# Side-chain swaps in a minibinder against bacteriohemerythrin

The starting design was a 65-residue helical minibinder, set with its first two helices against a mostly helical face of bacteriohemerythrin from Eubacteriales.

Target sequence: MLWDKTLETGIESIDAQHKELFRRIDLLTDQKNEKRTYEMLEFLEEYVRIHFNDEQALHQKSKYPKAAAHKSYHDAYVDIIKKLKERLKSDGDTLLVKMEVNKTVFGWLKDHILVHDKEFSRYYRSQK

Starting binder sequence: MSLEEVIKLLEELLQDVKEGKKTNAMMIVEMMARMDIDLIESARKDGFRSEEVDRILREVKEALN

A model of the two together, with the target as the first chain:
């Protein structure tokens, strides 16, 4: 998947993490192996943890008024990822589980990158 | 595996593709759709068959064009 400038927030550290996310998703998409679902969930869980910590630090430094709402979205996605990992263990790597993982990954990309992080970027730029 | 849940997810994907068209979300929606298409086609190799799934998948492919 190619990176598109319309995805950029204008905050270099956030954009770098988003680029790495797309790069990793492209690599996992090209892997035609039986562990692809598990590897995607493991990657997403690790990425979300690191990325949210970095963003929350920026939210605190800039006194972002919607930091608590943004954290709430972060927490909801962490919970969904945990539930998908449990479902993978109990149900196995079924077509339905694979499709649910895809919906979670790309739903998060849409909401997080295109809506929430751009909203923060507009606030951040207005303070400078 | 629940066929009804697979159909529901595909219907949601089709709606996402239609809503994402002509927006900055289209790149992300296209990635999701291509992955779901690959999953369904792989399941067909393993014997998965559904005319309703096939119809919706064709609509998704047409909407991506």
């Amino acid at each position: 998947m190619l990176w598109d400038k319309t995805l950029e927030t204008g905050i270099e550290s956030i954009d770098a993490q988003h680029k790495e996310l797309f790069r990793r998703i492209d690599l996992l998409t090209d892997q035609k192996n039986e562990k692809r679902t598990y590897e995607m969930l493991e990657f997403l869980e690790e990425y979300v943890r690191i990325h949210f910590n970095d963003e929350q630090a920026l939210h605190q430094k800039s006194k972002y008024p919607k930091a608590a709402a943004h954290k709430s979205y972060h927490d909801a996605y962490v919970d969904i990822i945990k539930k998908l990992k449990e479902r993978l263990k109990s149900d196995g790597d079924t077509l339905l589980v694979k499709m649910e993982v895809n919906k979670t990954v790309f739903g998060w990309l849409k909401d997080h990158i295109l809506v929430h992080d751009k909203e923060f970027s507009r606030y951040y730029r207005s303070q400078k | 595996m629940s066929l009804e849940e697979v159909i529901k997810l595909l219907e949601e994907l089709l709606q996402d593709v239609k809503e994402g068209k002509k927006t900055n979300a289209m790149m992300i929606v296209e990635m999701m759709a291509r992955m779901d298409i690959d999953l369904i086609e792989s399941a067909r190799k393993d014997g998965f068959r559904s005319e309703e799934v096939d119809r919706i998948l064709r609509e998704v492919k047409e909407a991506l064009n």

Binder helix 1 lay over the target's L95, L96 and M99. Helix 2 ran from the target's N-terminal loop, across F22 and F106, to K98 and L95. Polar links joined binder E12, D36 and D38 to target K103, N102 and K32, respectively.

All structures were computed, and each effect came from comparing modelled interfaces, with nothing measured. Every round applied its swaps to the parent sequence, the best design up to that point.

## Round 1: I40V

Swapping I40 for valine brought a large predicted loss. In binder helix 2, the isoleucine had rested against the target's L95, whereas the variant could not be placed reliably. Valine is only one carbon smaller, so this nonpolar contact may have needed the full reach of isoleucine.

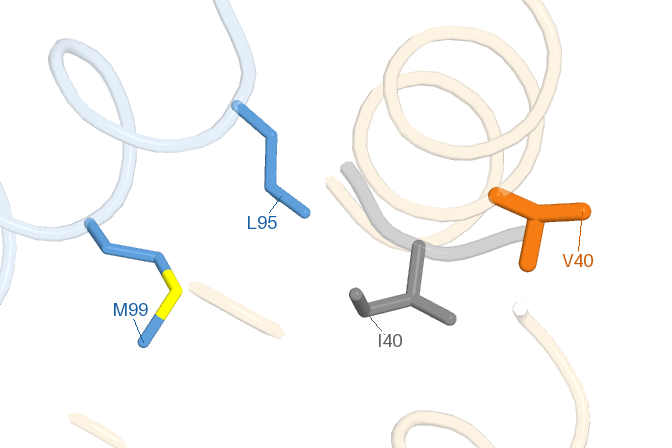
I40V beside target L95 and M99, with the old side chain in gray, the new one in orange and target residues in blue. Throughout, dashed lines are the polar contacts of just the one model drawn; the discussion ignores those that don't recur across predictions.

## Round 2: D36L

With D36L, the modelled interaction got much weaker. The helix 2 aspartate had formed a hydrogen bond with target N102, and no dependable binding arrangement emerged without it. Leucine is similar in size but has neither charge nor hydrogen-bonding groups, which suggested that this spot needed polar chemistry.

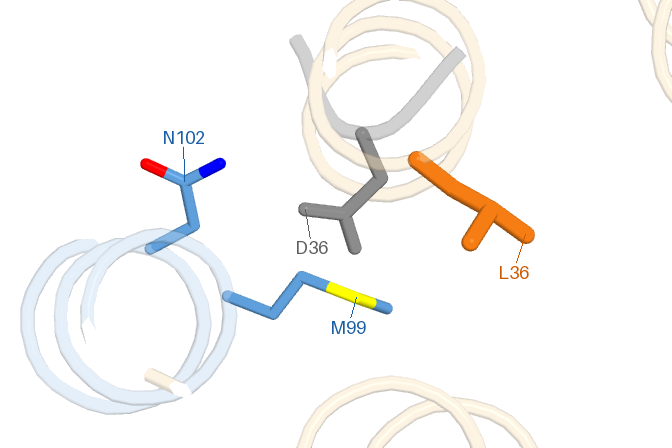
D36L overlaid on the parent's pose, with target M99 and N102.

## Round 3: M35N

M35N was predicted to weaken binding sharply. The methionine had reached from helix 2 to the target's T29, N102 and F106; the variant's position was uncertain. A short, polar asparagine probably could not fill the space occupied by that flexible, greasy chain.

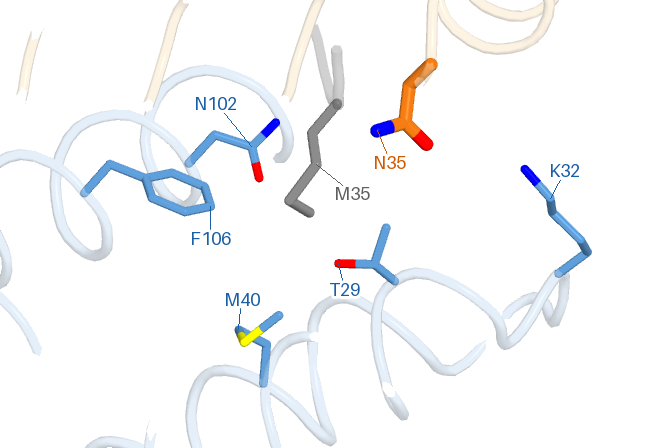
M35N superimposed on the parent's pose, among target T29, K32, M40, N102 and F106.

## Round 4: L10A and G20A

Together, the helix 1 swaps L10A and G20A improved predicted binding. Binder L10 had touched target M99, but neither new alanine made a lasting target contact. Elsewhere, binder L9 picked up target L95 and L96, and binder A25 met target K110. Several helix 1 contacts disappeared, including the salt bridge from E12 to target K103.

Trimming the leucine may have let the helix settle differently, and alanine generally stabilizes a helix better than glycine, but their contributions could not be separated. Both swaps entered the parent sequence.

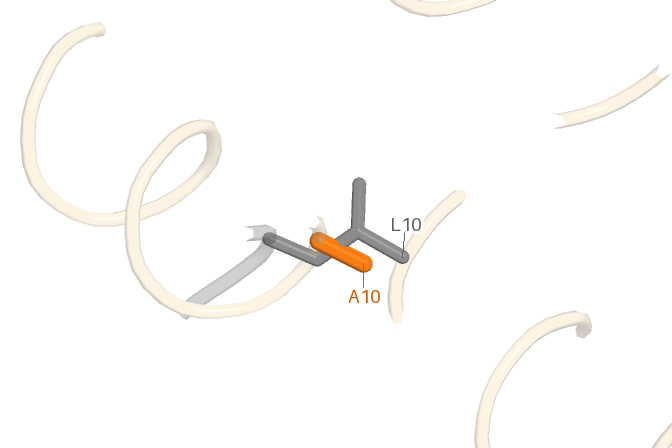
L10A with the old binder overlaid on the new pose, and no target residue near enough to draw.

## Round 5: L9V and M31I

Predicted binding was essentially unchanged by L9V with M31I. In helix 1, valine kept the target's L96 and M99 but lost L95. In helix 2, isoleucine kept the target's M1, F22 and F106 but lost I25 and D26. New contacts from binder E5 to target L96 and binder L39 to target L95 may have compensated for the shorter side chains. The pair was not carried forward.

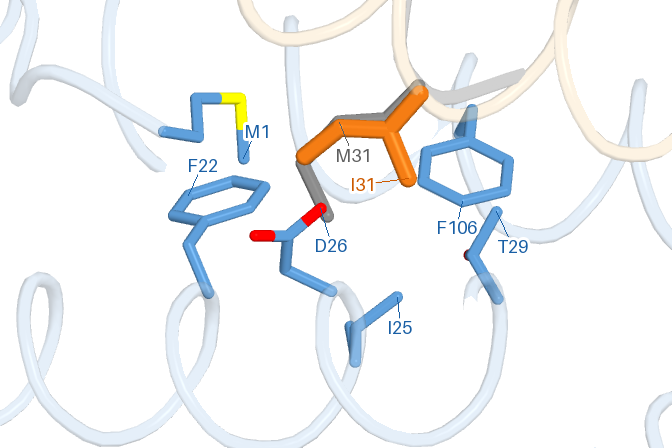
M31I among target M1, F22, I25, D26, T29 and F106.

## Round 6: L9F and D38Q

Combining L9F with D38Q produced a predicted loss. Of the leucine's three target partners, L95, L96 and M99, phenylalanine retained only M99. In helix 2, D38 had formed salt bridges with target K32 and R36, whereas glutamine offered just a hydrogen bond to R36. Binder D16 also lost its salt bridge to target K103, while E12 regained one. The bulky ring, the missing charge or both could have been responsible.

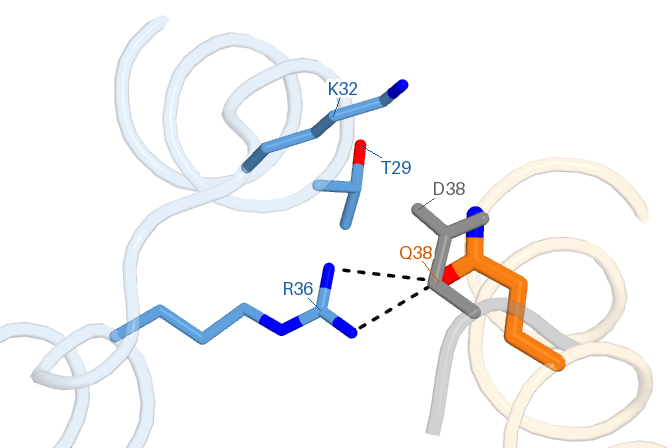
D38Q next to target T29, K32 and R36.

## Round 7: M32W

The modelled interaction got stronger with M32W. This helix 2 position touched the same target residues before and after: N102, K103 and F106. Tryptophan's broad ring plausibly covered more of the phenylalanine and the lysine's aliphatic stem. Although binder V6 slipped off target L95 and binder D38 lost some packing against target R36, W32 joined the parent sequence.

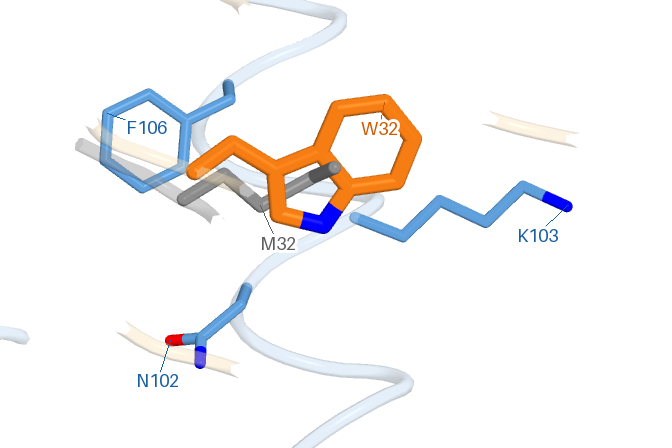
M32W against target N102, K103 and F106.

## Round 8: D36N

D36N greatly reduced predicted binding. Asparagine preserved the hydrogen bond to target N102 but lost the aspartate's contact with M99. Farther away, binder M27 lost a backbone hydrogen bond to target D4, and binder I28 lost target K110. Since the two side chains are nearly identical in shape, the negative charge may have mattered, perhaps through the nearby target lysines.

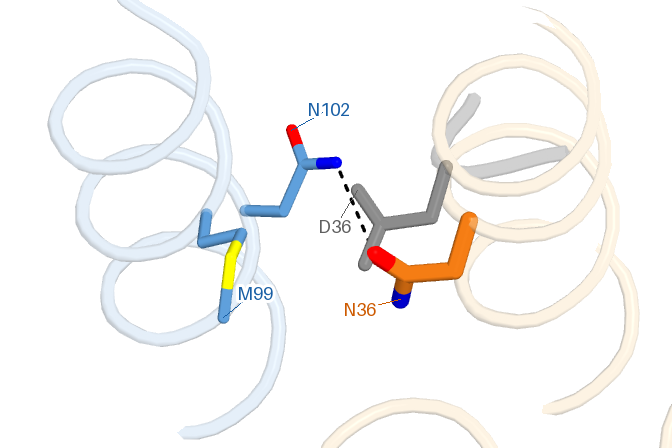
D36N beside target M99 and N102.

## Round 9: M35E and L39F

A large predicted loss followed M35E with L39F, both in helix 2. In the parent, M35 had nestled among target T29, M40, N102 and F106, and L39 had leaned on target K98. The variant had no trustworthy placement. Burying a carboxylate could have been costly, as could crowding in a rigid ring, but neither swap was tested alone.

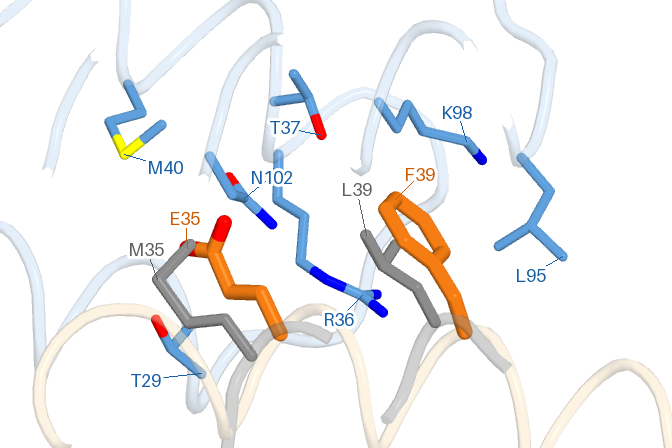
M35E and L39F overlaid on the parent's pose, near target T29, R36, M40, K98 and N102.

## Round 10: N24G

N24G, in the loop between binder helices 1 and 2, gave a predicted gain. The asparagine had only grazed target T6, whereas the glycine made a backbone hydrogen bond to target K110. That lysine also gained a backbone hydrogen bond from binder A20 and a contact with binder V29, while binder M27 lost target L7. Glycine's flexibility probably let the turn close around the lysine. G24 was kept in the parent sequence.

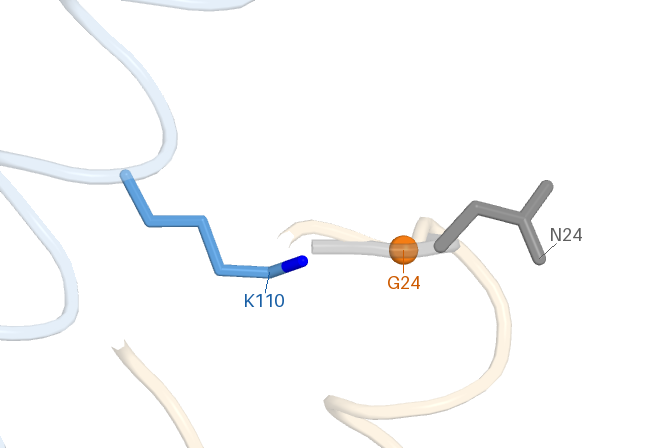
N24G beside target K110.

## Round 11: D36N on the new parent

Applied to the updated parent sequence, D36N was predicted to weaken binding. This time asparagine retained both the contact with target M99 and the hydrogen bond to N102, though binder A25 lost target L114 and binder V29 lost target K110. The local contacts did not explain the decline, leaving charge as a plausible cause.

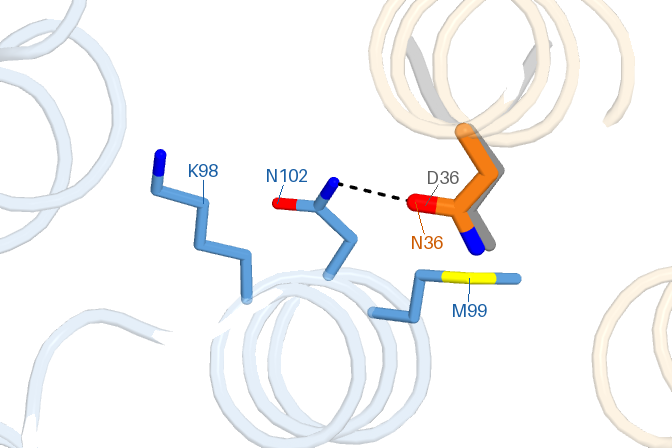
D36N with target K98, M99 and N102.

## Round 12: L39R

The modelled interaction became far weaker with L39R. Leucine had lain against target K98, and the arginine variant found no convincing fit. Putting a positive charge beside that lysine, with target R36 also nearby, was probably unfavorable, and it sacrificed a compact nonpolar surface.

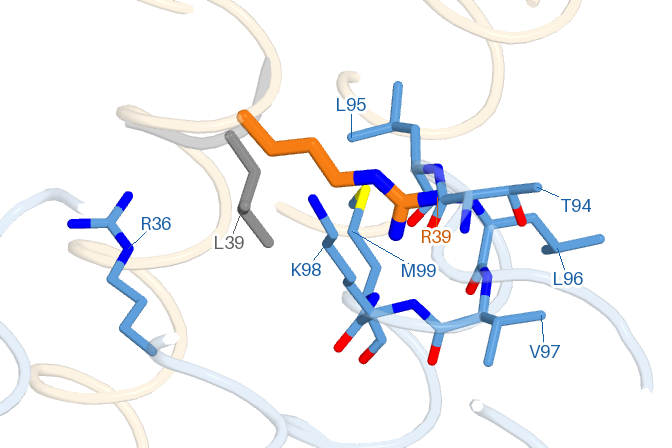
L39R superimposed on the parent's pose, near target R36, L95, K98 and M99.

## Round 13: I28Y

I28Y caused a steep predicted loss. Near the start of helix 2, isoleucine had fitted among target L7, F22, F106 and K110. The binder shifted, leaving tyrosine against target D111, L114 and V115. Hydrogen bonds from binder A20 and T23 to target K110 vanished, as did binder D16's packing against target K103. The ring was probably too large for the original pocket.

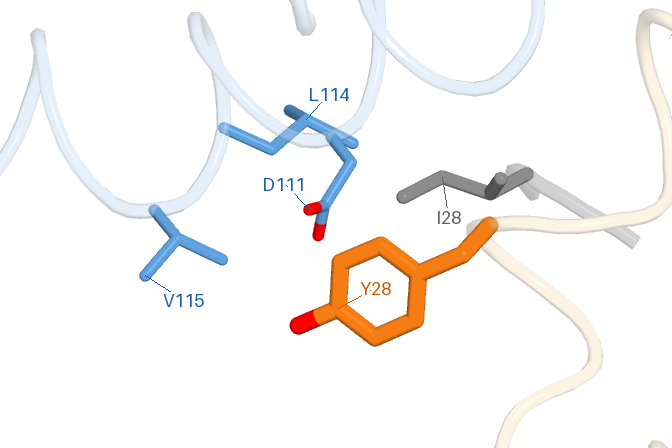
I28Y with the old binder overlaid on the new pose, beside target D111, L114 and V115.

## Round 14: E30K and W32M

Predicted binding was greatly reduced by E30K with W32M, both in helix 2. Lysine reached target M1, where the glutamate had made no persistent contact. Methionine kept target N102 and F106 but lost K103. Backbone hydrogen bonds from binder A20 and G24 to target K110, and from binder M26 to target D4, also disappeared. Removing tryptophan undid the round 7 swap, but the charge reversal may have contributed too.

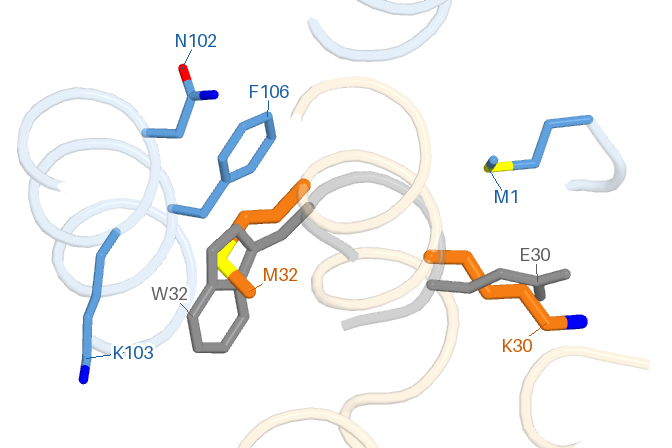
W32M and E30K with target M1, N102, K103 and F106.

## Round 15: I28R

With I28R, the modelled interaction got weaker. Arginine abandoned the isoleucine's pocket and formed a salt bridge with target D111. The binder moved, again losing the A20 and T23 hydrogen bonds to target K110. A long, charged side chain apparently suited the pocket poorly, though the salt bridge may have softened the penalty.

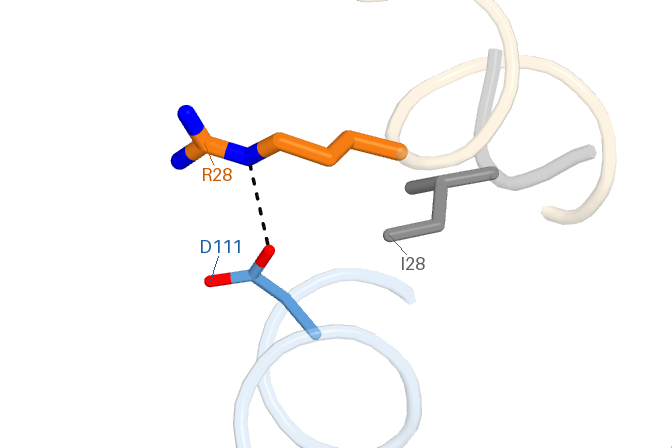
I28R beside target D111, with the old binder superimposed on the new pose.

## Round 16: A25D

A25D was predicted to weaken binding severely. From the binder's loop, alanine had tucked against target K110 and L114; aspartate held no stable contact. The binder shifted, and its A20 and T23 let go of target K110. Despite the neighboring lysine, this site seemed to need a small nonpolar group more than a complementary charge.

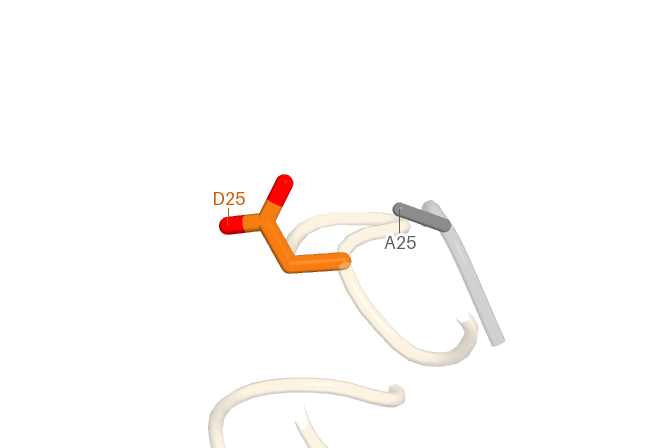
A25D with the old binder overlaid on the new pose, and no target residue within drawing range.

## Round 17: I28T

For I28T, the predicted loss was large. Threonine touched only target D111, giving up L7, F22, F106 and K110, and the displaced binder lost the same hydrogen bonds to K110. Threonine is branched like isoleucine but smaller and polar. Taken with tyrosine and arginine, it suggested that the pocket selected for both size and nonpolar character.

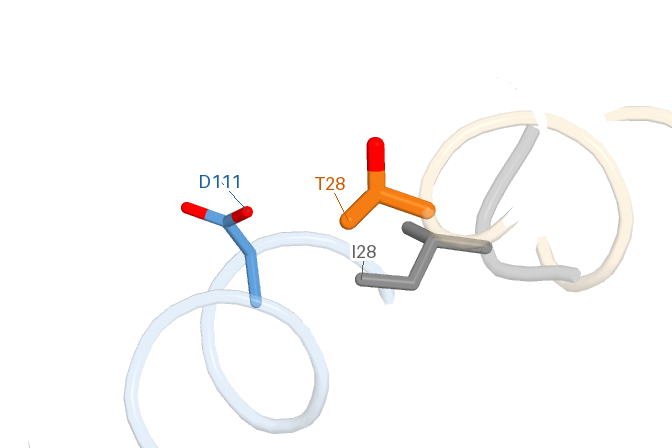
I28T next to target D111, with the old binder overlaid on the new pose.

## Round 18: D36Y

D36Y left the modelled interaction much weaker. Aspartate had touched target M99 and hydrogen-bonded to N102, while the tyrosine variant could not be positioned with confidence. Bulk may have added to the problem, but leucine, asparagine and tyrosine had all removed the negative charge.

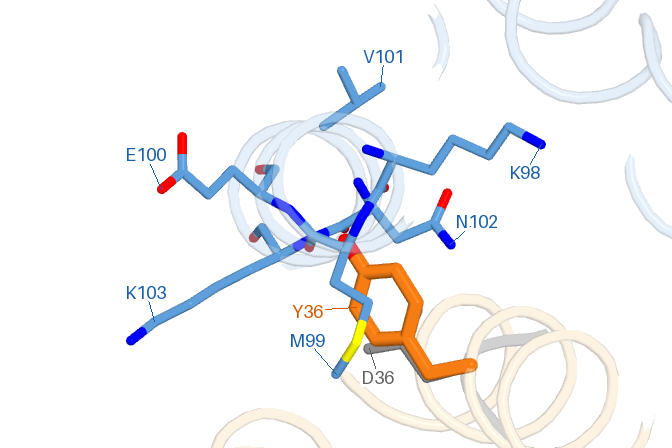
D36Y superimposed on the parent's pose, near target K98, M99, N102 and K103.

## The resulting design

The best design came from round 10 and carried L10A, G20A, N24G and M32W. Its predicted binding was far stronger than that of the starting design, and its interface was modelled with confidence.

Final binder sequence: MSLEEVIKLAEELLQDVKEAKKTGAMMIVEMWARMDIDLIESARKDGFRSEEVDRILREVKEALN

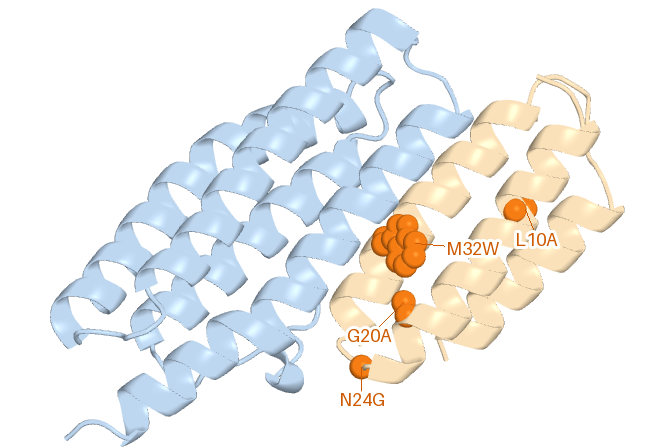
The whole final complex, with the target in pale blue, the binder in pale orange and side chains that differ from the start as orange spheres.

## What this target wanted from a binder

The predictions favored a nonpolar stripe along binder helix 2, centered on the target's F22 and F106. That meant isoleucine at 28, a broad tryptophan at 32 and a flexible methionine at 35, with L39 and I40 extending the stripe toward target K98 and M99. Shorter aliphatic residues at binder positions 9 and 31 were tolerated as a pair.

Around target K110, the models preferred a compact binder turn, with glycine at 24, alanine at 25 and backbone groups free to form hydrogen bonds. Alanines at binder positions 10 and 20 were favored together. Binder position 36 did best as aspartate, facing target N102. Binder D38 paired with target K32 and R36, although its value was never tested alone.

The predictions argued against neutralizing binder D36, shortening I40, adding charge at 25 or 39, and placing a short polar residue at 35. At binder position 28, aromatic, charged and small polar replacements all displaced the binder and reduced predicted binding.